A valine on one of the target's helices sits at the heart of this binding site, next to an aspartate and a turn away from a leucine and a glycine. The target is the plasmid maintenance system killer protein from Pseudomonadota.

Target sequence: MILSFRHKGLEAFYRTGSMRGIQAAQAGKLKRILGLLDVAQTPQDMNIPAFKLHPLKGDLAGHWSVWVNGNWRVTFRFVEAGVELVNYQDYH

The starting minibinder, 89 residues long: SAVEQLLKAATSEKTKEVIKQFLAELESGKIPVNPPSILLGRAVNRLRGVAKEEGEVQVRFRVRAGDIEVVLKMKVPKDVAPAVQKLSQ

Modelled complex:
């Protein structure tokens, strides 16, 4: 269950379907990622080949990354109650 | 609805209470209803850890754009596990 977002445009897309804060070409992939995040109970539930799941390091230790398209990633952290701090960034 | 069927299947008062709260949140618009195939999974995820005795069920999700089908093993209260399995076809 998604508890919080760091990215307001992604949150608006999740809640209303508004594409104003995301890249429209990525909408389909983002729906798939967010839909699975809603039901995921562990990071391993996100381990789908197309998502290229991997853990992050350094300041984001404990966070995970899934691949959207190109250099774009969705990142998140699992806690006992669900998934928090869902973010959406261009990583280059 | 699938969530109302879960409420009817529940026998534990704690499990019923959680499902009733989920239904109230759904009716108030607090829970996203899209995609509809995920709504059952959201309800099931709310029930995680509610009961001491749990069953394991396989829930099938159809994730839009490219028709990716994902099967997750989810733990649910044992009293609702058969209903969840039936509804997740």
């Amino acid at each position: 269950m998604i508890l919080s977002f760091r990215h307001k445009g992604l949150e608006a897309f999740y809640r209303t379907g508004s594409m104003r804060g995301i890249q429209a070409a990525q909408a389909g992939k983002l729906k798939r990622i967010l839909g699975l995040l809603d039901v995921a109970q562990t990071p391993q539930d996100m381990n789908i080949p197309a998502f290229k799941l991997h853990p992050l390091k350094g300041d984001l230790a404990g966070h995970w990354s899934v691949w959207v398209n190109g250099n774009w990633r969705v990142t998140f952290r699992f806690v006992e109650a669900g998934v928090e701090l869902v973010n959406y960034q261009d990583y280059h | 609805s699938a969530v109302e069927q879960l409420l009817k299947a529940a026998t534990s008062e704690k499990t019923k209470e959680v499902i009733k709260q989920f239904l109230a949140e759904l009716e108030s618009g607090k829970i996203p209803v899209n995609p509809p195939s995920i709504l059952l999974g959201r309800a099931v995820n709310r029930l995680r850890g509610v009961a001491k005795e749990e069953g394991e069920v396989q829930v099938r999700f159809r994730v839009r754009a490219g028709d990716i089908e994902v099967v997750l093993k989810m733990k649910v209260p044992k009293d609702v596990a058969p209903a969840v399995q039936k509804l997740s076809q």

Every structure and outcome here reflects a computed picture of the interface, and none comes from a laboratory measurement.

From the binder's helix 3, I38 rests on target G35, R42 forms a salt bridge with target D38, and N45 and R48 hydrogen-bond to the target backbone. From strands 1 and 2, binder F61, V70, L72 and M74 cover a hydrophobic patch made of target L36, V39 and I48. This design is the current lead, and a mutant's changes carry forward only if it is superior by the score.

Q: How does N45S/L72F compare with the starting design?

A: It is inferior by the score. Binder N45 hydrogen-bonds to the backbone of target D38, while L72 on strand 2 lies against target L36, V39 and D45. The mutant cannot be placed reliably on the target. Serine may be too short for the bond, or phenylalanine too bulky for the patch.

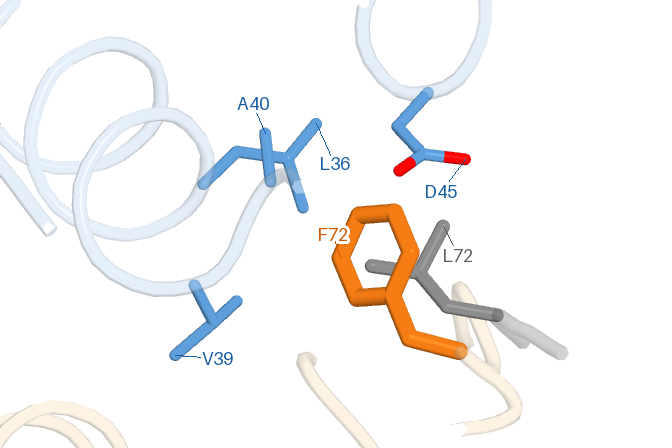
Binder L72F is shown with the old side chain in gray, the new one in orange, and target L36, V39, A40 and D45 in blue. In every panel, a dashed line is a polar contact in that particular model; the discussion ignores those that don't recur across predictions.

Q: What comes of R46W/A65D?

A: A predicted loss. In the current lead, R46 on helix 3 grazes target M1, and A65 on strand 1 only brushes target R32. Aspartate might seem a natural partner for that arginine, but no dependable complex emerges. Such faint contacts do not explain the result.

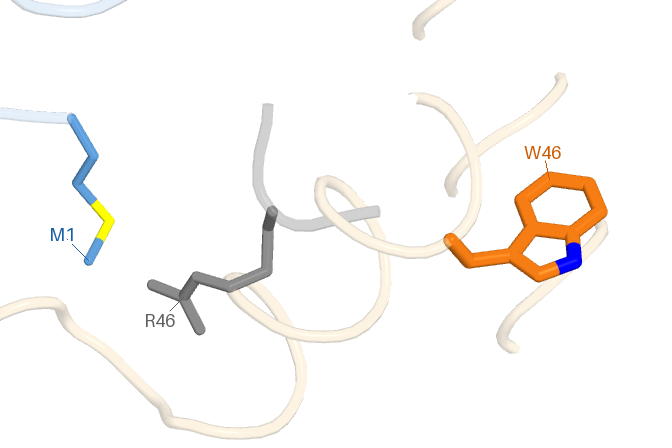
Binder R46W is shown beside target M1.

Q: How does N45E/V63A fare?

A: This mutant is inferior by the score, and its placement is uncertain. Glutamate lacks the amide donor that binder N45 probably offers the backbone of target D38, and it brings negative charge near that aspartate. On strand 1, alanine has less surface than V63 to lay against target R32. Either change could be responsible.

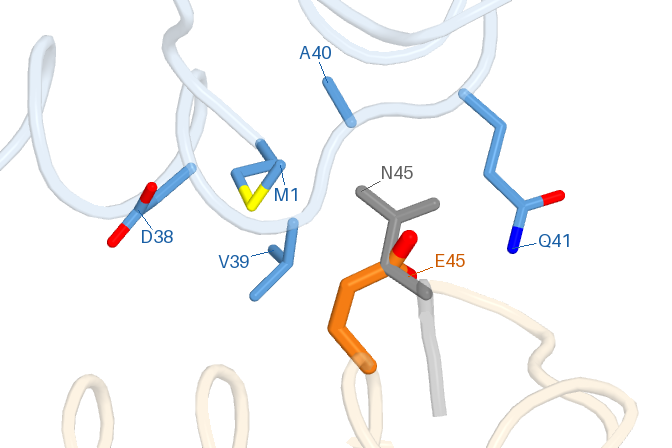
Binder N45E is shown with target M1, D38, V39, A40 and Q41.

Q: What does V63E/A65D do on strand 1?

A: It brings a predicted loss. Binder V63 leans on target R32 and A65 skims it. With acids at both positions, the binder has no clear docking arrangement. Any attraction to the arginine may be outweighed by the cost of stripping water from two neighboring carboxylates.

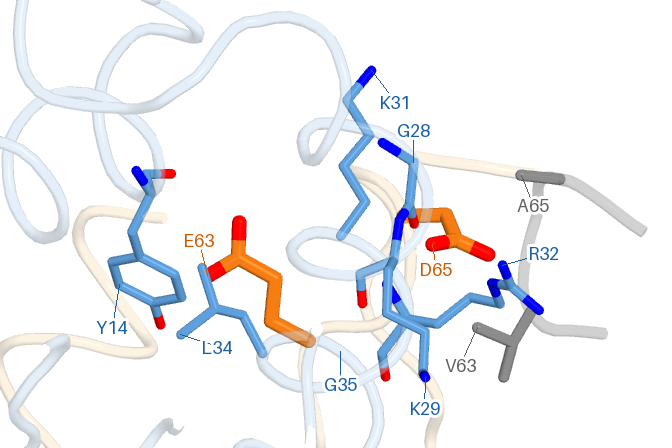
Binder V63E/A65D is shown near target K31, R32 and G35.

Q: Where does N45Y/M74E stand?

A: It is about level by the score, so it is not kept. Binder Y45 exchanges the bond to target D38 for one to the A81 backbone and contacts M1, V39 and Q41. On strand 2, where M74 covers target V39 and Q41, E74 hydrogen-bonds to Q41 but sits near the like charge of target D45. Elsewhere, binder D67 pairs with target R32 and I68 meets target F51, while F61 leaves target V39. These trades may cancel.

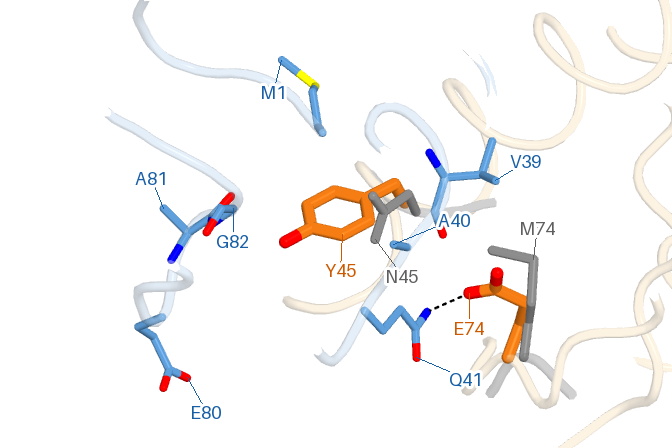
Binder N45Y/M74E is shown with target M1, V39, Q41 and A81.

Q: What is the effect of I38L/L72M?

A: A predicted gain makes this mutant the current lead. Binder L38 retains target G35 and also reaches V39. M72 keeps the leucine's partners, target L36, V39 and D45, and adds A40. Binder N45 gains a hydrogen bond to the A40 backbone, R46 settles against target M1, and the K75 backbone bonds to target Q41. Reshaping two hydrophobic side chains at similar size seems to seat the binder more closely, though neither change can be credited alone.

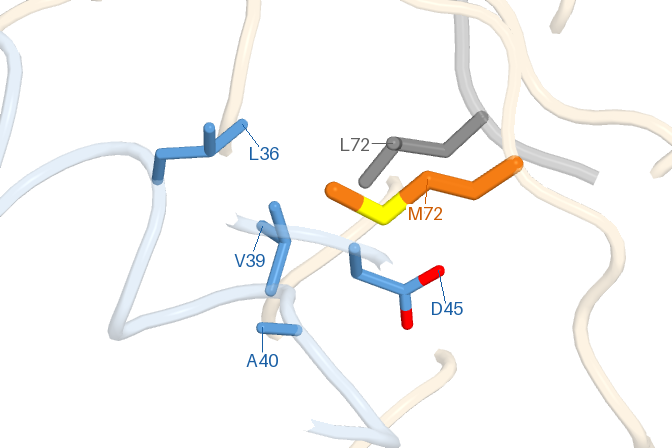
Binder L72M is shown among target L36, V39, A40 and D45.

Q: How does L38G/R42E compare with the current lead?

A: It is inferior by the score, with no trustworthy placement. Glycine removes the side chain covering target G35 and V39 and may loosen helix 3. Glutamate replaces the arginine paired with target D38, probably turning attraction into repulsion.

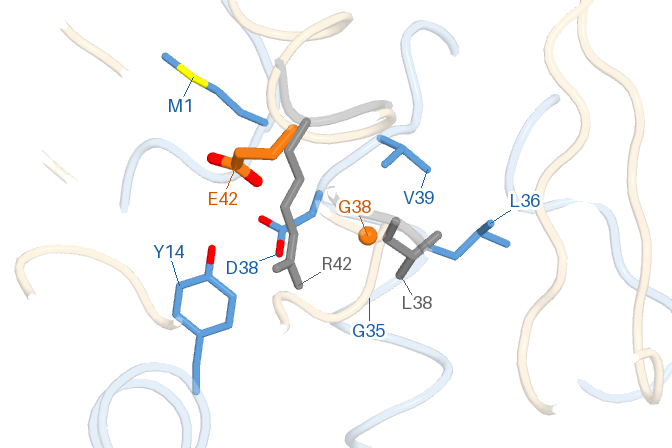
Binder L38G/R42E is shown with target G35, D38 and V39.

Q: What follows from K30R/M72A?

A: The outcome is a predicted loss, and the complex is poorly defined. Binder K30 lies in a loop with no lasting target contact, whereas M72 spans target L36, V39, A40 and D45. A gap left by alanine is the likelier cause, although the changes are not separated.

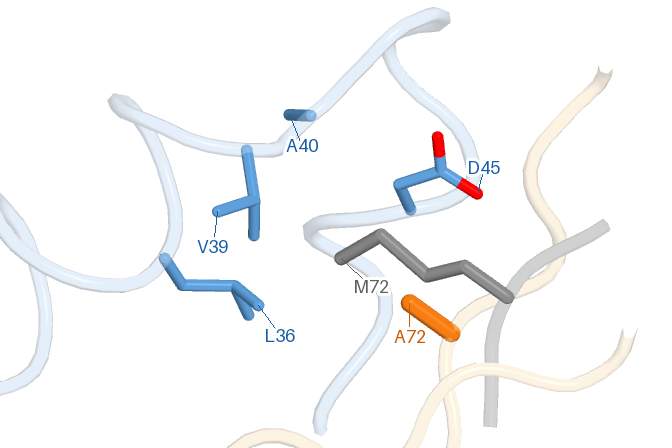
Binder M72A is shown facing target L36, V39, A40 and D45.

Q: How does V63Y/M74L turn out?

A: It roughly ties by the score, and the current lead stays. Binder Y63 holds the contact with target R32 and extends to L36, while L74 lies against target Q41 as methionine does. Binder F61 also reaches L36, but N45 loses its hydrogen bonds to target A40 and Q41. Added packing may offset the lost polar contacts.

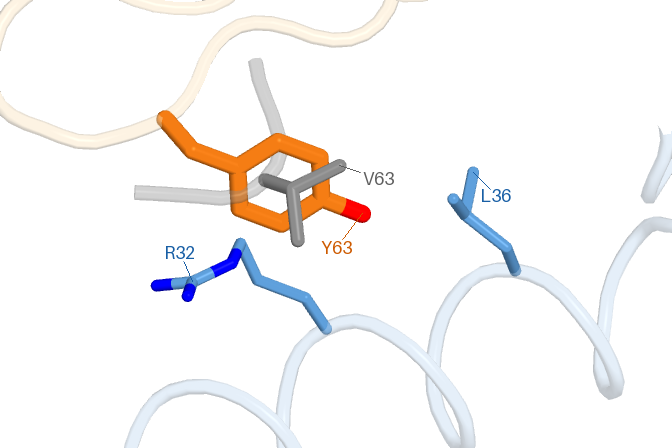
Binder V63Y is shown beside target R32 and L36.

Q: What happens with N45R/M72F?

A: There is a large predicted loss, and no reliable complex. In the current lead, N45 hydrogen-bonds to the backbone of target D38, V39 and A40, and also to Q41. Arginine may suit that niche poorly, and a rigid ring at binder position 72 may not follow the neighboring patch as methionine does.

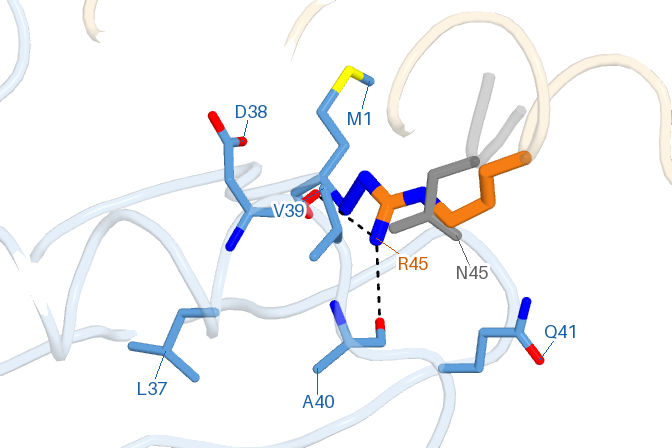
Binder N45R is shown with target D38, V39, A40 and Q41.

Q: What does V70A/M74E do on strand 2?

A: The mutant is superior by the score and becomes the current lead. Binder A70 keeps target I48 but releases L36, while A65 now sits against target R32 and L36. E74 adds a hydrogen bond to target Q41, despite the nearby charge of target D45, and binder K52 gains a salt bridge with target E80. In exchange, L38 loses target V39, and N45 and R48 lose their bonds to Q41. The smaller residue at 70 may let the strands settle differently, but its effect is not isolated.

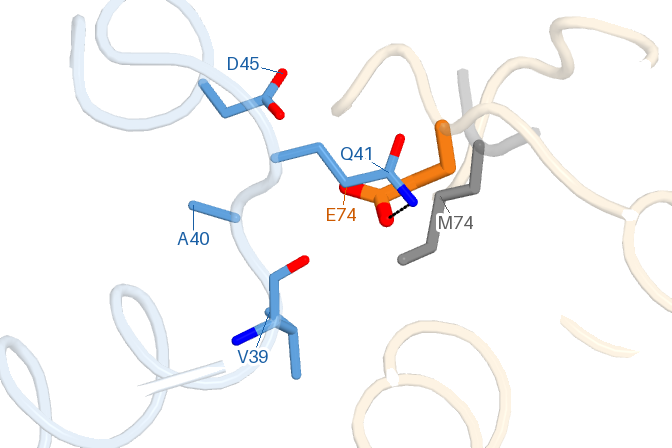
Binder M74E is shown with target V39, A40, Q41 and D45.

Q: How does L38V/M72W fare?

A: It is far inferior by the score and cannot be positioned with confidence. Tryptophan probably overfills the space that binder M72 occupies by target L36, V39, A40 and D45. Valine, shorter than leucine and less suited to a helix, may also cover target G35 less well.

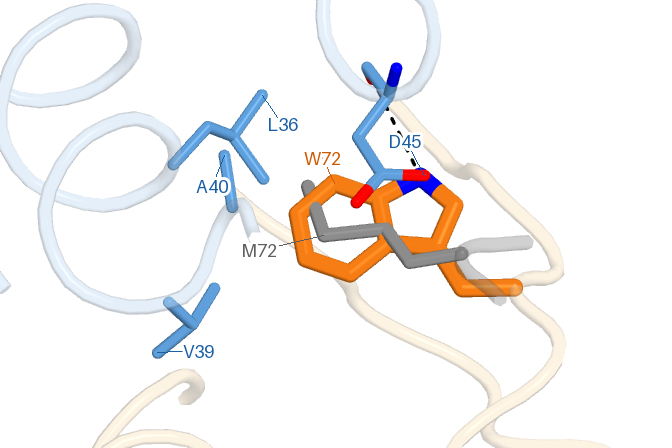
Binder M72W is shown among target L36, V39, A40 and D45.

Q: What comes of V63I/D67A?

A: A large predicted loss. Binder I63 adds target V39 to its L36 contact, but alanine at loop position 67 gives up the salt bridge with target R32 and scarcely reaches it. Binder A65 also loses R32 and L36, and M72 loses target A40. The salt bridge may anchor this edge of the interface, or the branched isoleucine may lift the strand away.

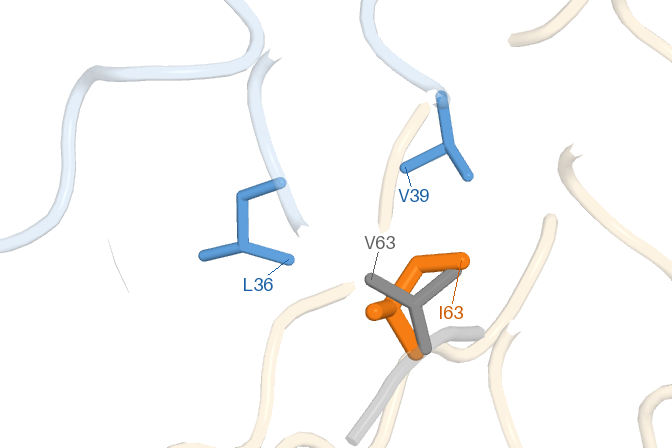
Binder V63I is shown beside target L36 and V39.

Q: Where does N45D/A70K stand?

A: By the score it is far inferior, and its docking is unresolved. Binder N45 bonds to the backbone of target D38 and A40, and an aspartate side chain has no comparable hydrogen to donate. Lysine puts a long, charged chain where A70 meets hydrophobic target I48. Both are plausible mismatches.

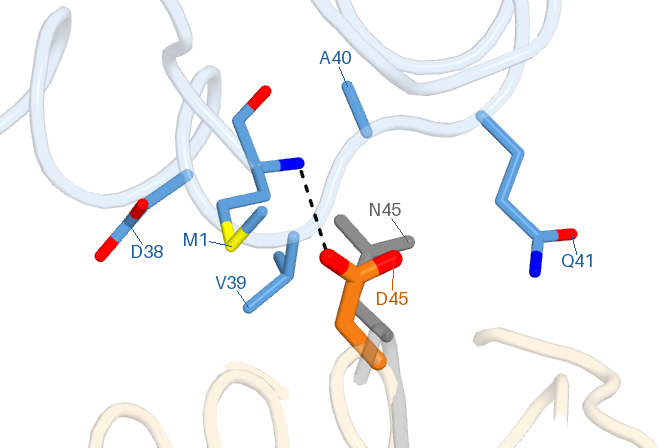
Binder N45D is shown near target D38, V39, A40 and Q41.

Q: What is the effect of N45L/E74D?

A: The predicted loss is large, with no settled arrangement on the target. Leucine is close to binder N45 in size but cannot make its side-chain hydrogen bonds. Aspartate at binder position 74 retains the charge near target D45 and may fall short of target Q41.

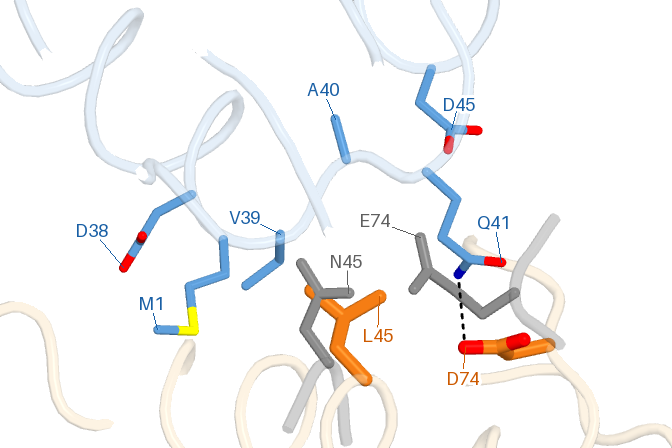
Binder N45L/E74D is shown with target D38, A40, Q41 and D45.

Q: How does A70L/M72F turn out?

A: It too is far inferior by the score, and the binder finds no definite position. In the current lead, A70 touches target I48 and M72 stretches across target L36, V39, A40 and D45. Enlarging both side chains on the same face of strand 2 probably crowds the interface, even though both remain hydrophobic.

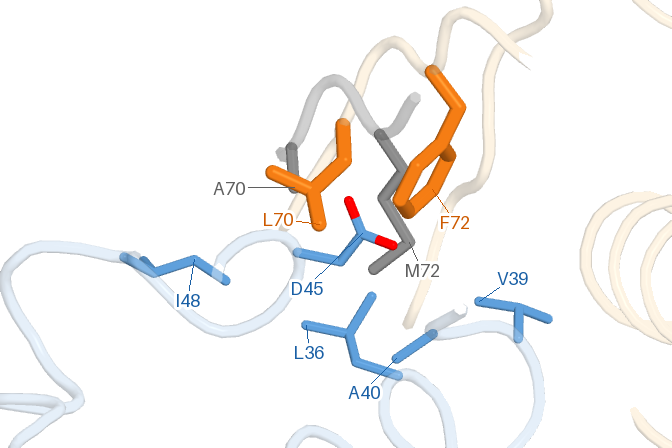
Binder A70L/M72F is shown with target L36, V39, A40, D45 and I48.

Q: What does R42K/N45G do on helix 3?

A: It brings a large predicted loss. Binder K42 preserves the salt bridge with target D38. G45 makes no lasting contact, so the bonds to the target D38 and A40 backbone disappear, along with the packing against V39. This points to the missing asparagine, though lysine may contribute.

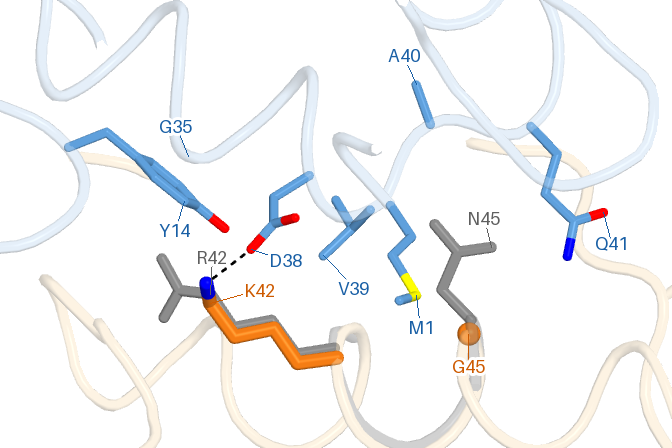
Binder R42K/N45G is shown with target D38, V39, A40 and Q41.

Q: What follows from L39Q/E74M?

A: The mutant is superior by the score and takes over as the current lead. Binder position 39 on helix 3 keeps no regular contact with the target as either leucine or glutamine. The restored M74 gives up the hydrogen bond to target Q41, but covers V39 as well as Q41 and removes the negative charge near target D45. Binder L38 and F61 also close on target V39. Better burial of that valine and less repulsion may explain the predicted gain, although an indirect effect of L39Q cannot be excluded.

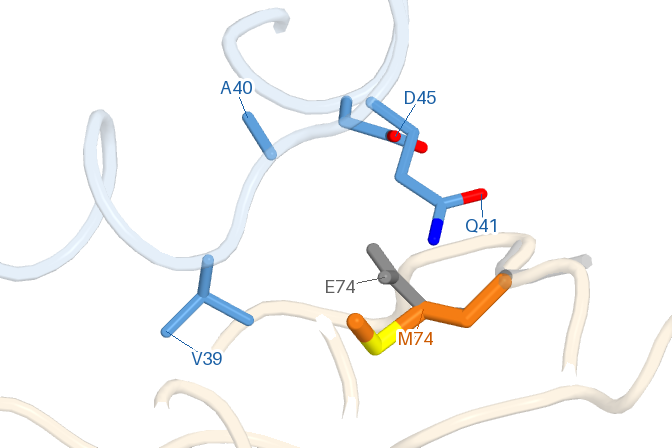
Binder E74M is shown with target V39, A40, Q41 and D45.

Q: How does I68K/M74A compare with the current lead?

A: It is far inferior by the score, with no convincing complex. Binder I68 on strand 2 nestles against target R32, I48 and F51, so lysine would put a positive charge beside an arginine and two hydrophobic residues. Alanine at binder position 74 probably leaves target V39 and Q41 less covered. Either change could account for the result.

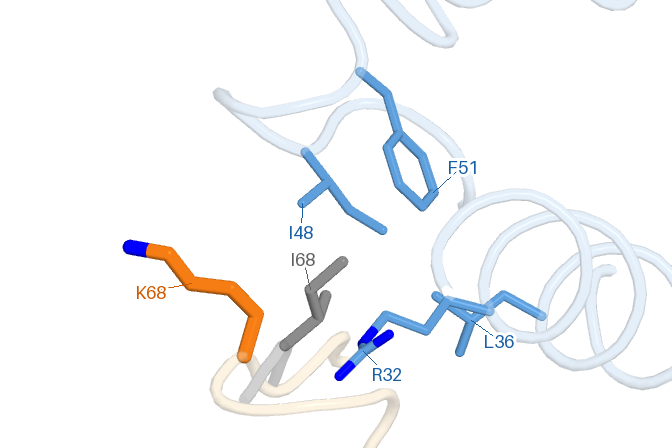
Binder I68K is shown near target R32, L36, I48 and F51.

The best design overall is the lead reached with L39Q/E74M. It differs from the start by I38L/L39Q/V70A/L72M, with position 74 back at methionine. It is far superior to the starting design by the score, and its interface is predicted with confidence.

Final sequence: SAVEQLLKAATSEKTKEVIKQFLAELESGKIPVNPPSLQLGRAVNRLRGVAKEEGEVQVRFRVRAGDIEAVMKMKVPKDVAPAVQKLSQ

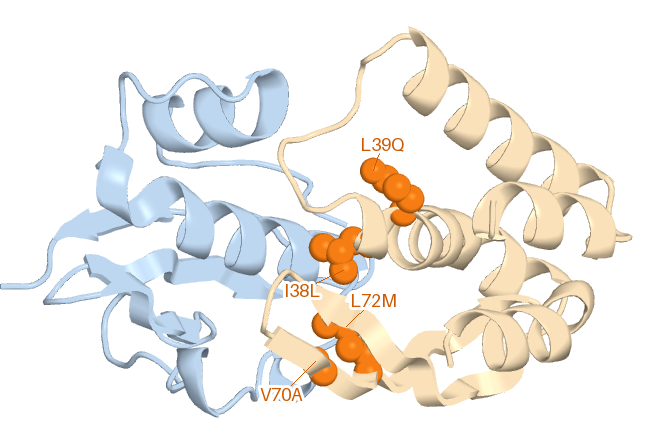
The final complex is shown with the target in pale blue, the binder in pale orange, and the side chains that differ from the start as orange spheres.

The predictions favor a binder that surrounds target V39 and L36 with well-fitted hydrophobic side chains: leucine at binder position 38, phenylalanine at 61, and flexible methionines at 72 and 74. Position 74 is fairly tolerant, since leucine and glutamate also appear in mutants that tie or gain. Toward target I48 and F51, the favored pairing is isoleucine at binder position 68 with a small alanine at 70.

Around that core, the predictions favor asparagine at binder position 45 to bond with the target backbone, a positive side chain at 42 for target D38, aspartate at 67 for target R32, and lysine at 52 for target E80. They disfavor aromatic rings or alanine at binder position 72, shorter side chains at 38, acids at 42, 45, 63 and 65, and lysine at 68 or 70. Among the replacements for N45, only tyrosine appears in a mutant that holds level. Because every mutant carries two changes, each of these preferences is an inference from paired outcomes and modelled contacts.